User: The target is a Thoeris anti-defense Tad2 family protein from Eubacteriales, possibly just one domain of it.

Target sequence: MLFREAFELMKQGKKLKLPSWAGYWYWSKDKQTIIMHTKDGVDMDIRETQIPDYTFSNIASDEWVLADDQNCPELGGEATFGFGDAYKFLERGLRVTKKSWHKAGMFLTMQRPDEHSKMTAPYVYITIDRDYRVPWHPSQADMSEKDWVLYEEE

Starting 65-residue minibinder: MSEEEKLEEYFREVERWVEAYRRAEAQILKDAEESDDEEETLEKLKLLKEIFVAAAKRLHRKYFQ

A model of the two together, with the target as the first chain:
Amino acid sequence: MLFREAFELMKQGKKLKLPSWAGYWYWSKDKQTIIMHTKDGVDMDIRETQIPDYTFSNIASDEWVLADDQNCPELGGEATFGFGDAYKFLERGLRVTKKSWHKAGMFLTMQRPDEHSKMTAPYVYITIDRDYRVPWHPSQADMSEKDWVLYEEE
Amino acid sequence: MSEEEKLEEYFREVERWVEAYRRAEAQILKDAEESDDEEETLEKLKLLKEIFVAAAKRLHRKYFQ
């Protein structure tokens, strides 16, 4: 949504964020201003920003969404990222998934070959319901969408 | 003017500046399709960014000094 709509929702007591943020913005009726709740858990008055050009660029975004305990780390949720970042996490030995994959227990892992492997190069595979593992390759949608999250065992 | 009214006016001015920036950026990128001079295109984009940063700082001072 545009910032104009996000601002009206803030005045109604909602918390708003850009999709990649750990933090959120909200309206303080007491101070009559927007409070920026940062990724470090610090509340700051938007009028006192140390980086007005960055604040300006955020206001200009059309990607504003409601912040909640599903999408916002500072509310106990998870931030989403694009496939480029997902692949970097895979290369580092982390596992990735999508929110839509949770019901099927699906996640990606990068297999790195060792002395016992027949494969000589790394490859990505998908695990389904912890029992089934197959080589995986991205669709066009997988590469273009920003719906990736880290996979954490419950 | 109330603090809320100042914020609303500030946001309207921010919106106008962003629209002008996007139009200027789009024109630079369109002109680059007809030119082989990548260095000139990069210089124009850098200058446009500097103008945007200066405008952001000036506008912030105007409303929240």

Where do they meet?

Expert: Two binder helices cover a hydrophobic patch formed by target F3, F7, I34, F56 and I59. Around it lie the target's charged R4, E8, K11, R47 and D53. All structures and binding changes here are predictions, not measurements.

User: What does E4D+F52W do to the binder?

Expert: It is predicted to bind worse. Binder E4 lies against target W27 and forms a salt bridge with K11; the shorter aspartate loses both. Binder W52 keeps target F56 and adds A60, apparently without compensating.

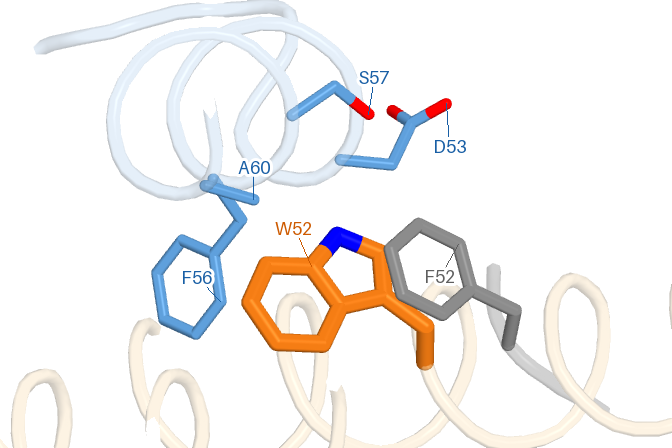
F52W near target F56 and A60, with the old side chain gray, the new one orange and target residues blue. The close-ups each come from a single predicted structure, whose polar contacts are dashed; only those that persist from model to model count as bonds in the text.

User: And E3R+F52V?

Expert: This mutant is predicted to bind better and becomes the working design. Binder R3 gives up glutamate's salt bridge with target R47, but hydrogen-bonds to the K31 backbone and rests against Q32 and R47. Those contacts may outweigh the like charges, though binder V52, still touching target F56, could also contribute.

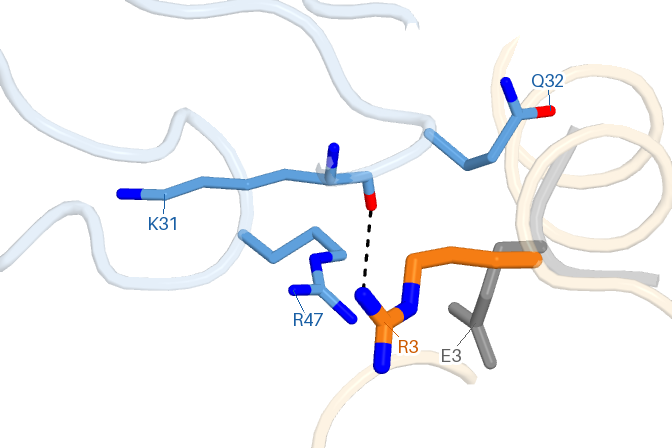
E3R beside target K31, Q32 and R47.

User: What about R3W+E15D?

Expert: By the model, it is less likely to bind. Binder W3 keeps target R47 but loses Q32 and the K31 hydrogen bond. Binder D15 gains a salt bridge with target R4, seemingly too little in return.

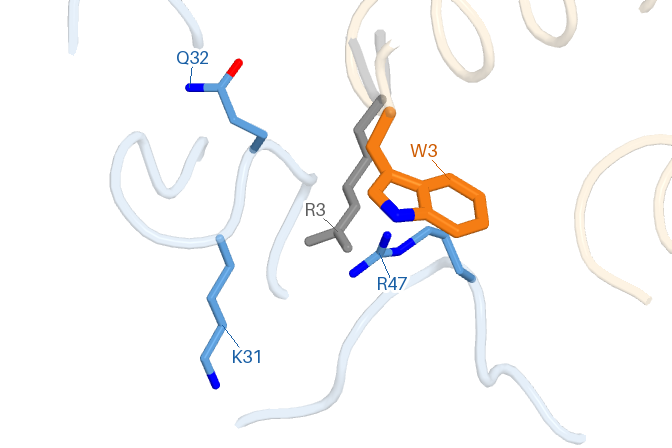
R3W with target K31, Q32 and R47.

User: R3E+E15Q?

Expert: The pair is predicted to be harmful. Binder E3 restores the salt bridge with target R47 but loses the K31 hydrogen bond, while binder Q15, like the glutamate, only grazes target R4. This suggests arginine's reach matters more than charge pairing.

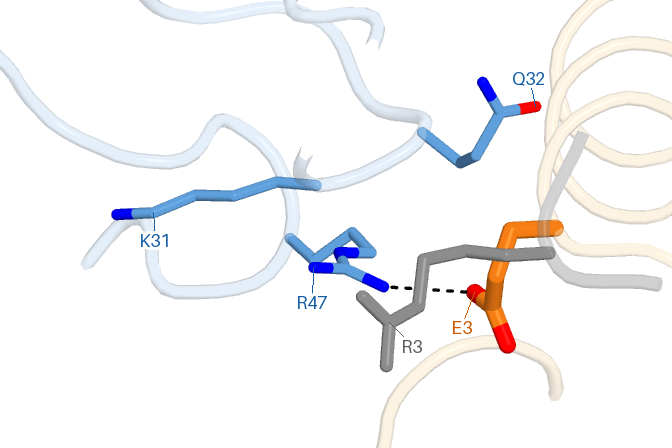
R3E near target K31, Q32 and R47.

User: How does Y10F+H60F fare?

Expert: It is predicted to bind far worse, with no reliable placement on the target. Binder Y10 only brushes target I59, but binder H60 hydrogen-bonds to the R47 backbone and contacts T49 and P52. Phenylalanine cannot make that bond, a plausible cause.

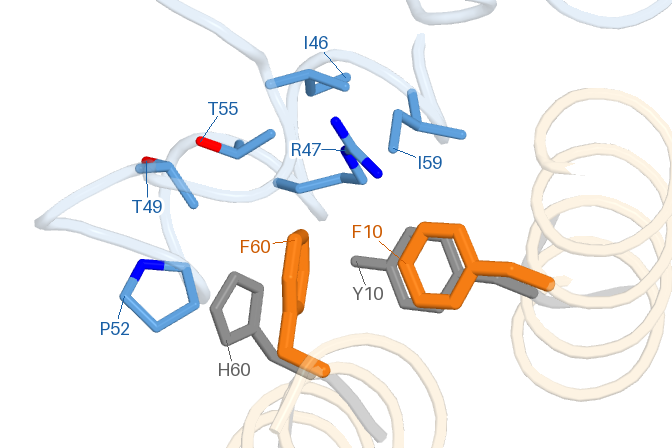
H60F and Y10F with target R47, T49, P52 and I59.

User: And F11Y+K57E?

Expert: This mutant is far less likely to bind, by the model, and its position is uncertain. Binder F11 nestles among target F3, F7, I34 and I59, where a hydroxyl may be unwelcome. Binder E57 could also put negative charge near target D53.

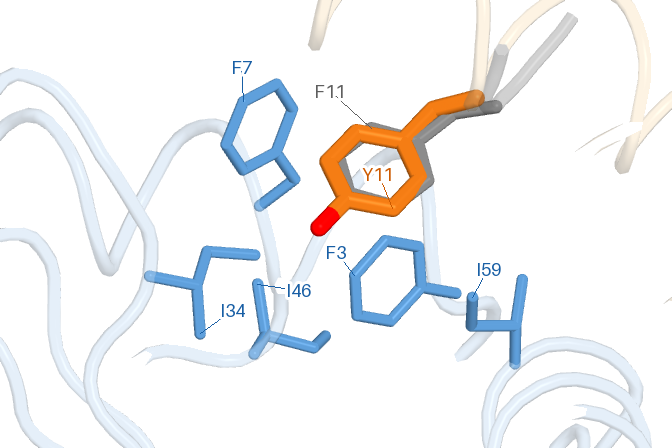
F11Y among target F3, F7, I34 and I59.

User: What happens with E8I+F11M?

Expert: It is predicted to be very harmful, and no dependable complex emerges. Isoleucine cannot keep binder E8's salt bridge with target K11, and flexible methionine may fill the hydrophobic pocket less well than binder F11. Either could matter.

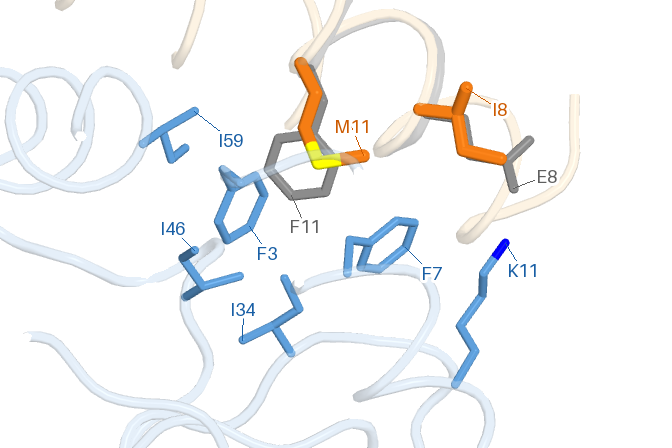
F11M and E8I with target F3, F7, K11, I34 and I59.

User: E15M+A56P?

Expert: The mutant is predicted to bind much worse, without a trustworthy pose. Binder E15 hardly reaches target R4, whereas binder A56 sits against target D53 and F56. Proline probably disrupts the second helix there.

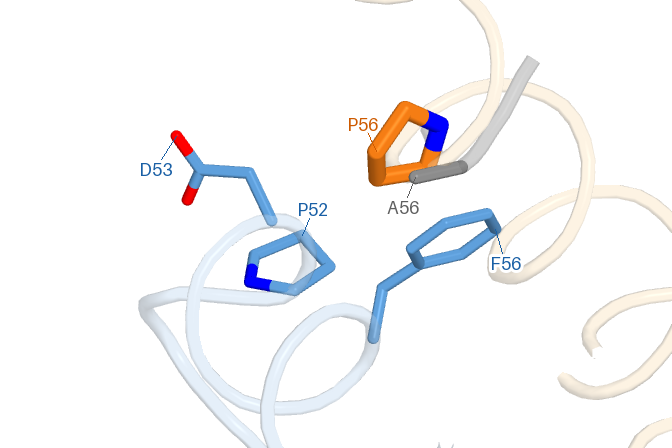
A56P beside target P52, D53 and F56.

User: How about R3D+K57T?

Expert: It is predicted to bind worse. Binder D3 pairs with target R47 but loses K31 and Q32, again suggesting that a salt bridge cannot replace arginine's contacts. Binder position 57 stays marginal, skimming target P52.

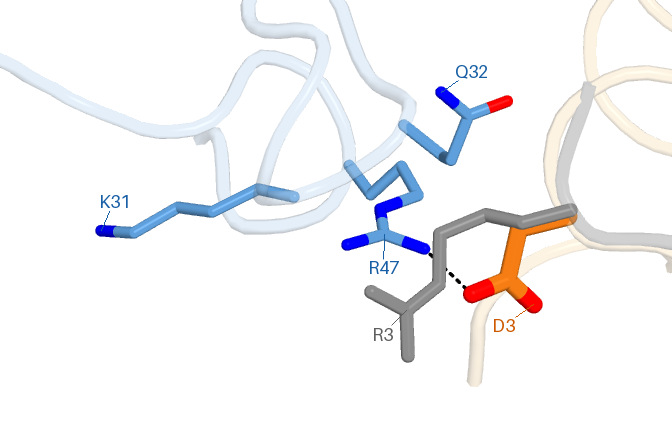
R3D with target K31, Q32 and R47.

User: And F11I+L59Q?

Expert: The model makes it less likely to bind. Binder I11 retains target F3 and F7 but loses I34 and I59, probably underfilling the pocket. Binder Q59 loses leucine's faint touch on target F56, and binder R3 lets go of target K31 and Q32.

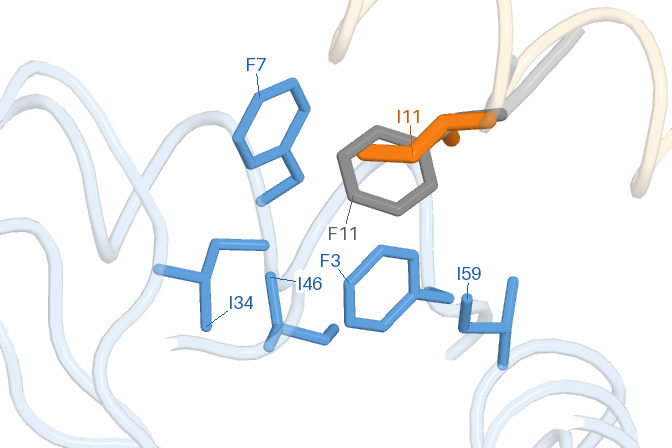
F11I among target F3, F7, I34 and I59.

User: What does E4M+F64R do?

Expert: It is predicted to be strongly harmful, leaving no convincing pose. Methionine cannot form binder E4's salt bridge with target K11. Replacing binder F64, which lies against target R47, with arginine may also bring like charges together.

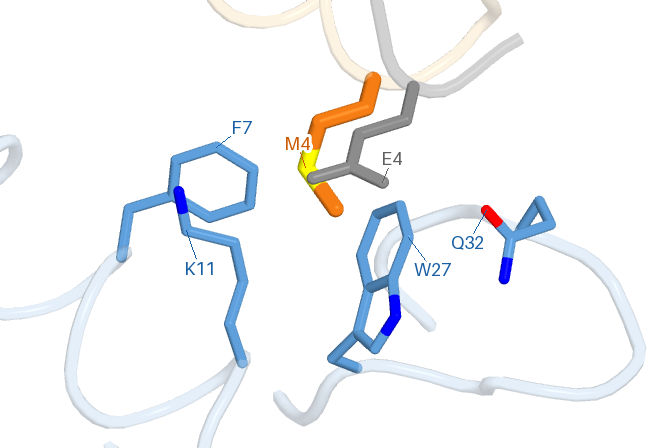
E4M near target F7, K11, W27 and Q32.

User: S2T+E8R?

Expert: This mutant is predicted to bind far better and is the new working design. Binder position 8 still touches target F7, but swaps partners: glutamate pairs with target K11 beside the like-charged target E8, while arginine pairs with E8 beside K11. Binder Y10 also gains contact with target I59. Binder position 2 has no lasting contact either way, so the charge reversal is the likelier cause.

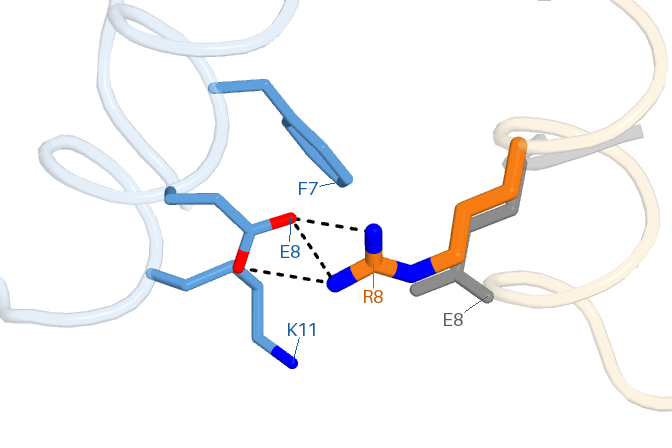
E8R with target F7, E8 and K11.

User: What about V14A+L59I?

Expert: It is predicted to bind better, so both mutations join the working design. Binder A14 keeps valine's contacts with target F56 and I59, and binder I59 meets target F56 more fully than leucine does. Binder Y10 shifts from target I59 to F56, and binder W17 gains target D53. Closer packing may offset the loss of binder E15's and R22's polar bonds to target R4 and A60.

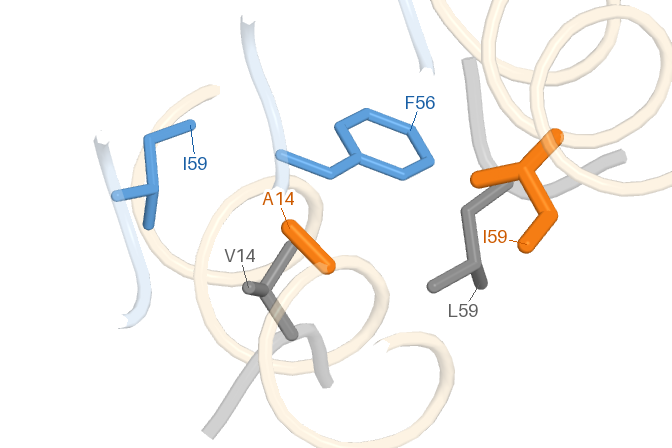
V14A and L59I around target F56 and I59.

User: And K49R+V52F?

Expert: The pair is predicted to be harmless but no improvement, so it is not kept. Binder R49 preserves lysine's salt bridge with target D53. Binder F52 reaches target D53 and F56, which valine now misses, but binder W17 loses D53, perhaps cancelling the gain.

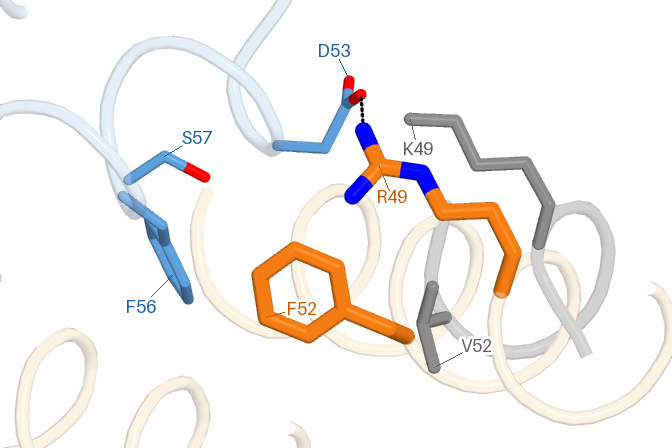
V52F and K49R near target D53 and F56.

User: K49R+V53A?

Expert: This one is predicted to bind worse. Binder A53 barely reaches target D53, which valine presses against, and binder R49 makes no salt bridge here. Since the previous mutant tolerates K49R, the smaller alanine is the likelier cause.

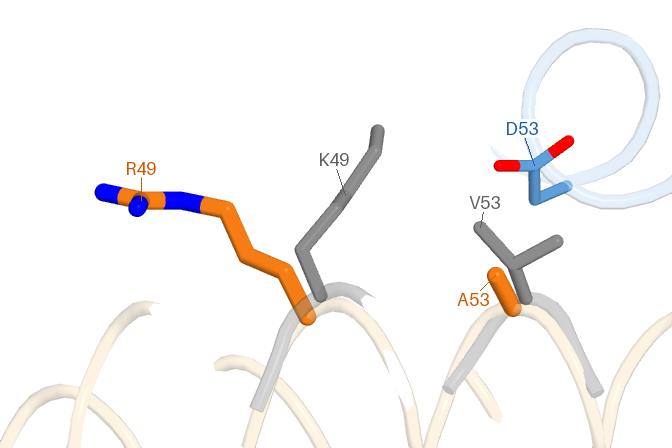
V53A and K49R beside target D53.

User: How does Y10H+A56Y fare?

Expert: By the model, it is much less likely to bind, and it docks differently. Binder Y10 contacts target F56, and binder A56 tucks against target P52, D53 and F56; neither replacement holds a contact. Tyrosine may be too bulky for alanine's space.

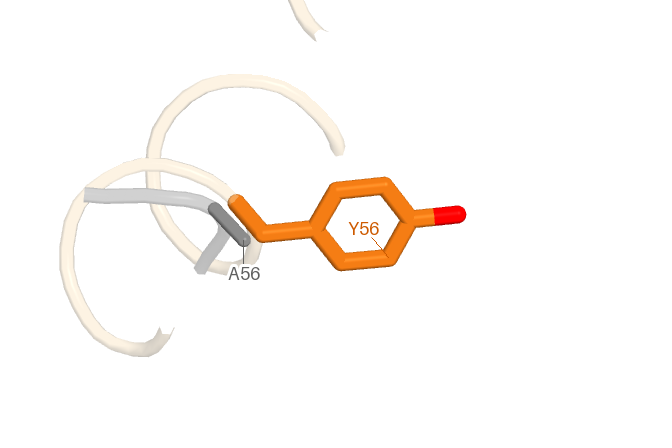
A56Y, with the old binder laid onto the new pose and no target residue close enough to draw.

User: And R3S+F11L?

Expert: The combination is predicted to be harmful. Binder S3 hydrogen-bonds to the backbone of target Q32 but loses K31 and R47. Binder L11 misses target I34, although binder L7 picks it up. Both shorter side chains may contribute.

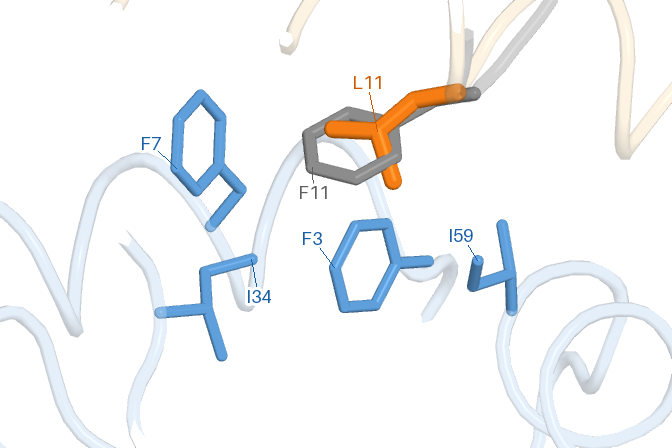
F11L among target F3, F7, I34 and I59.

User: What about K49R+A54E?

Expert: It is predicted to bind about as well, and the working design stays. Binder R49 maintains the salt bridge with target D53, while binder position 54 makes no regular contact as either residue.

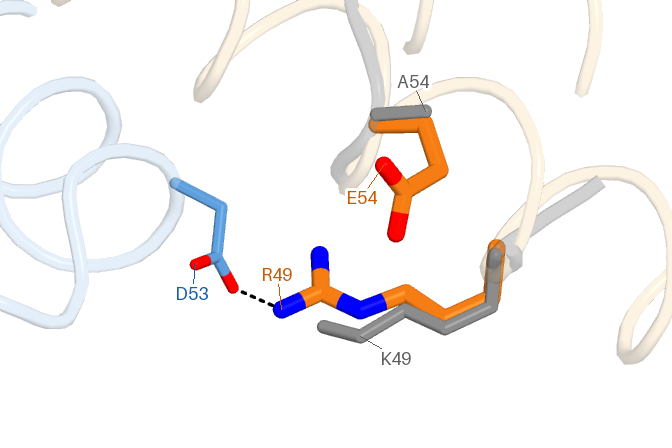
K49R and A54E with target D53.

User: Y10N+R22F?

Expert: The mutant is predicted to bind far worse, in a different pose. Binder N10 loses tyrosine's contact with target F56, and binder F22 loses arginine's light touch on target A60. Losing Y10 seems the likelier cause, though it is never changed alone.

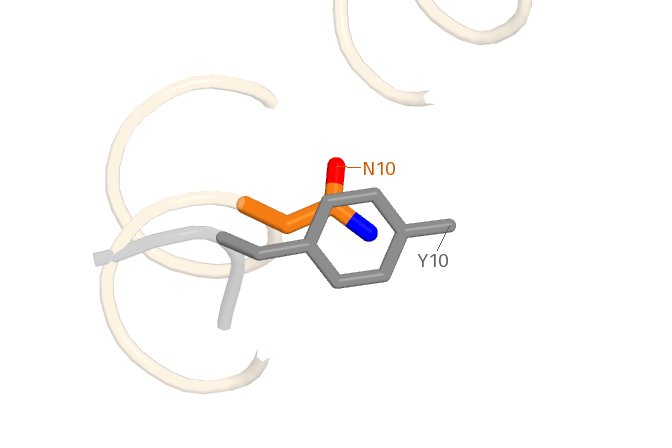
Y10N, with the old binder overlaid on the new pose and no target residue near enough to draw.

User: Which design comes out best?

Expert: The working design, carrying S2T+E3R+E8R+V14A+F52V+L59I. It is predicted to bind far better than the start, with a confidently modelled interface.

Its sequence: MTREEKLREYFREAERWVEAYRRAEAQILKDAEESDDEEETLEKLKLLKEIVVAAAKRIHRKYFQ

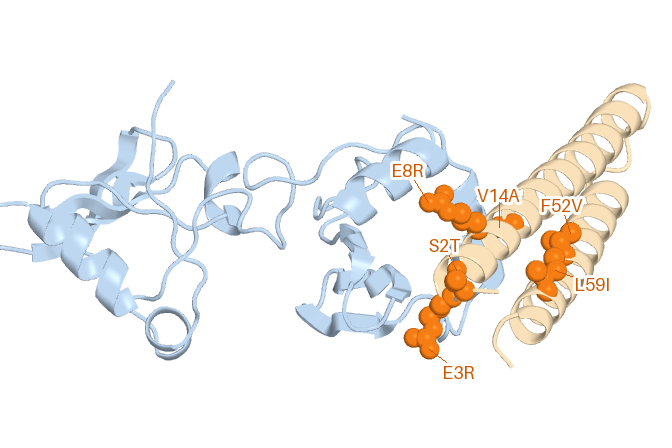
The final complex, target pale blue and binder pale orange, with side chains that differ from the start as orange spheres.

User: So what does this target want from a binder?

Expert: Mutations come in pairs, so individual preferences are inferences. The predictions favor a hydrophobic center, with binder F11 filling the pocket of target F3, F7, I34 and I59. They favor surrounding target F56 with binder aromatics Y10 and W17, aliphatic V18 and I59, and small A14 and A56.

At the rim, they favor binder R3 reaching the target K31 backbone, binder E4 pairing with target K11, and binder R8 pairing with target E8. Target D53 suits lysine or arginine at binder position 49, backed by V53, while target R47 suits binder H60 and F64.

They disfavor replacing binder F11, R3, E4 or Y10, shrinking V53, and putting proline or bulk at binder position 56. Extra contacts or salt bridges alone do not ensure better predicted binding.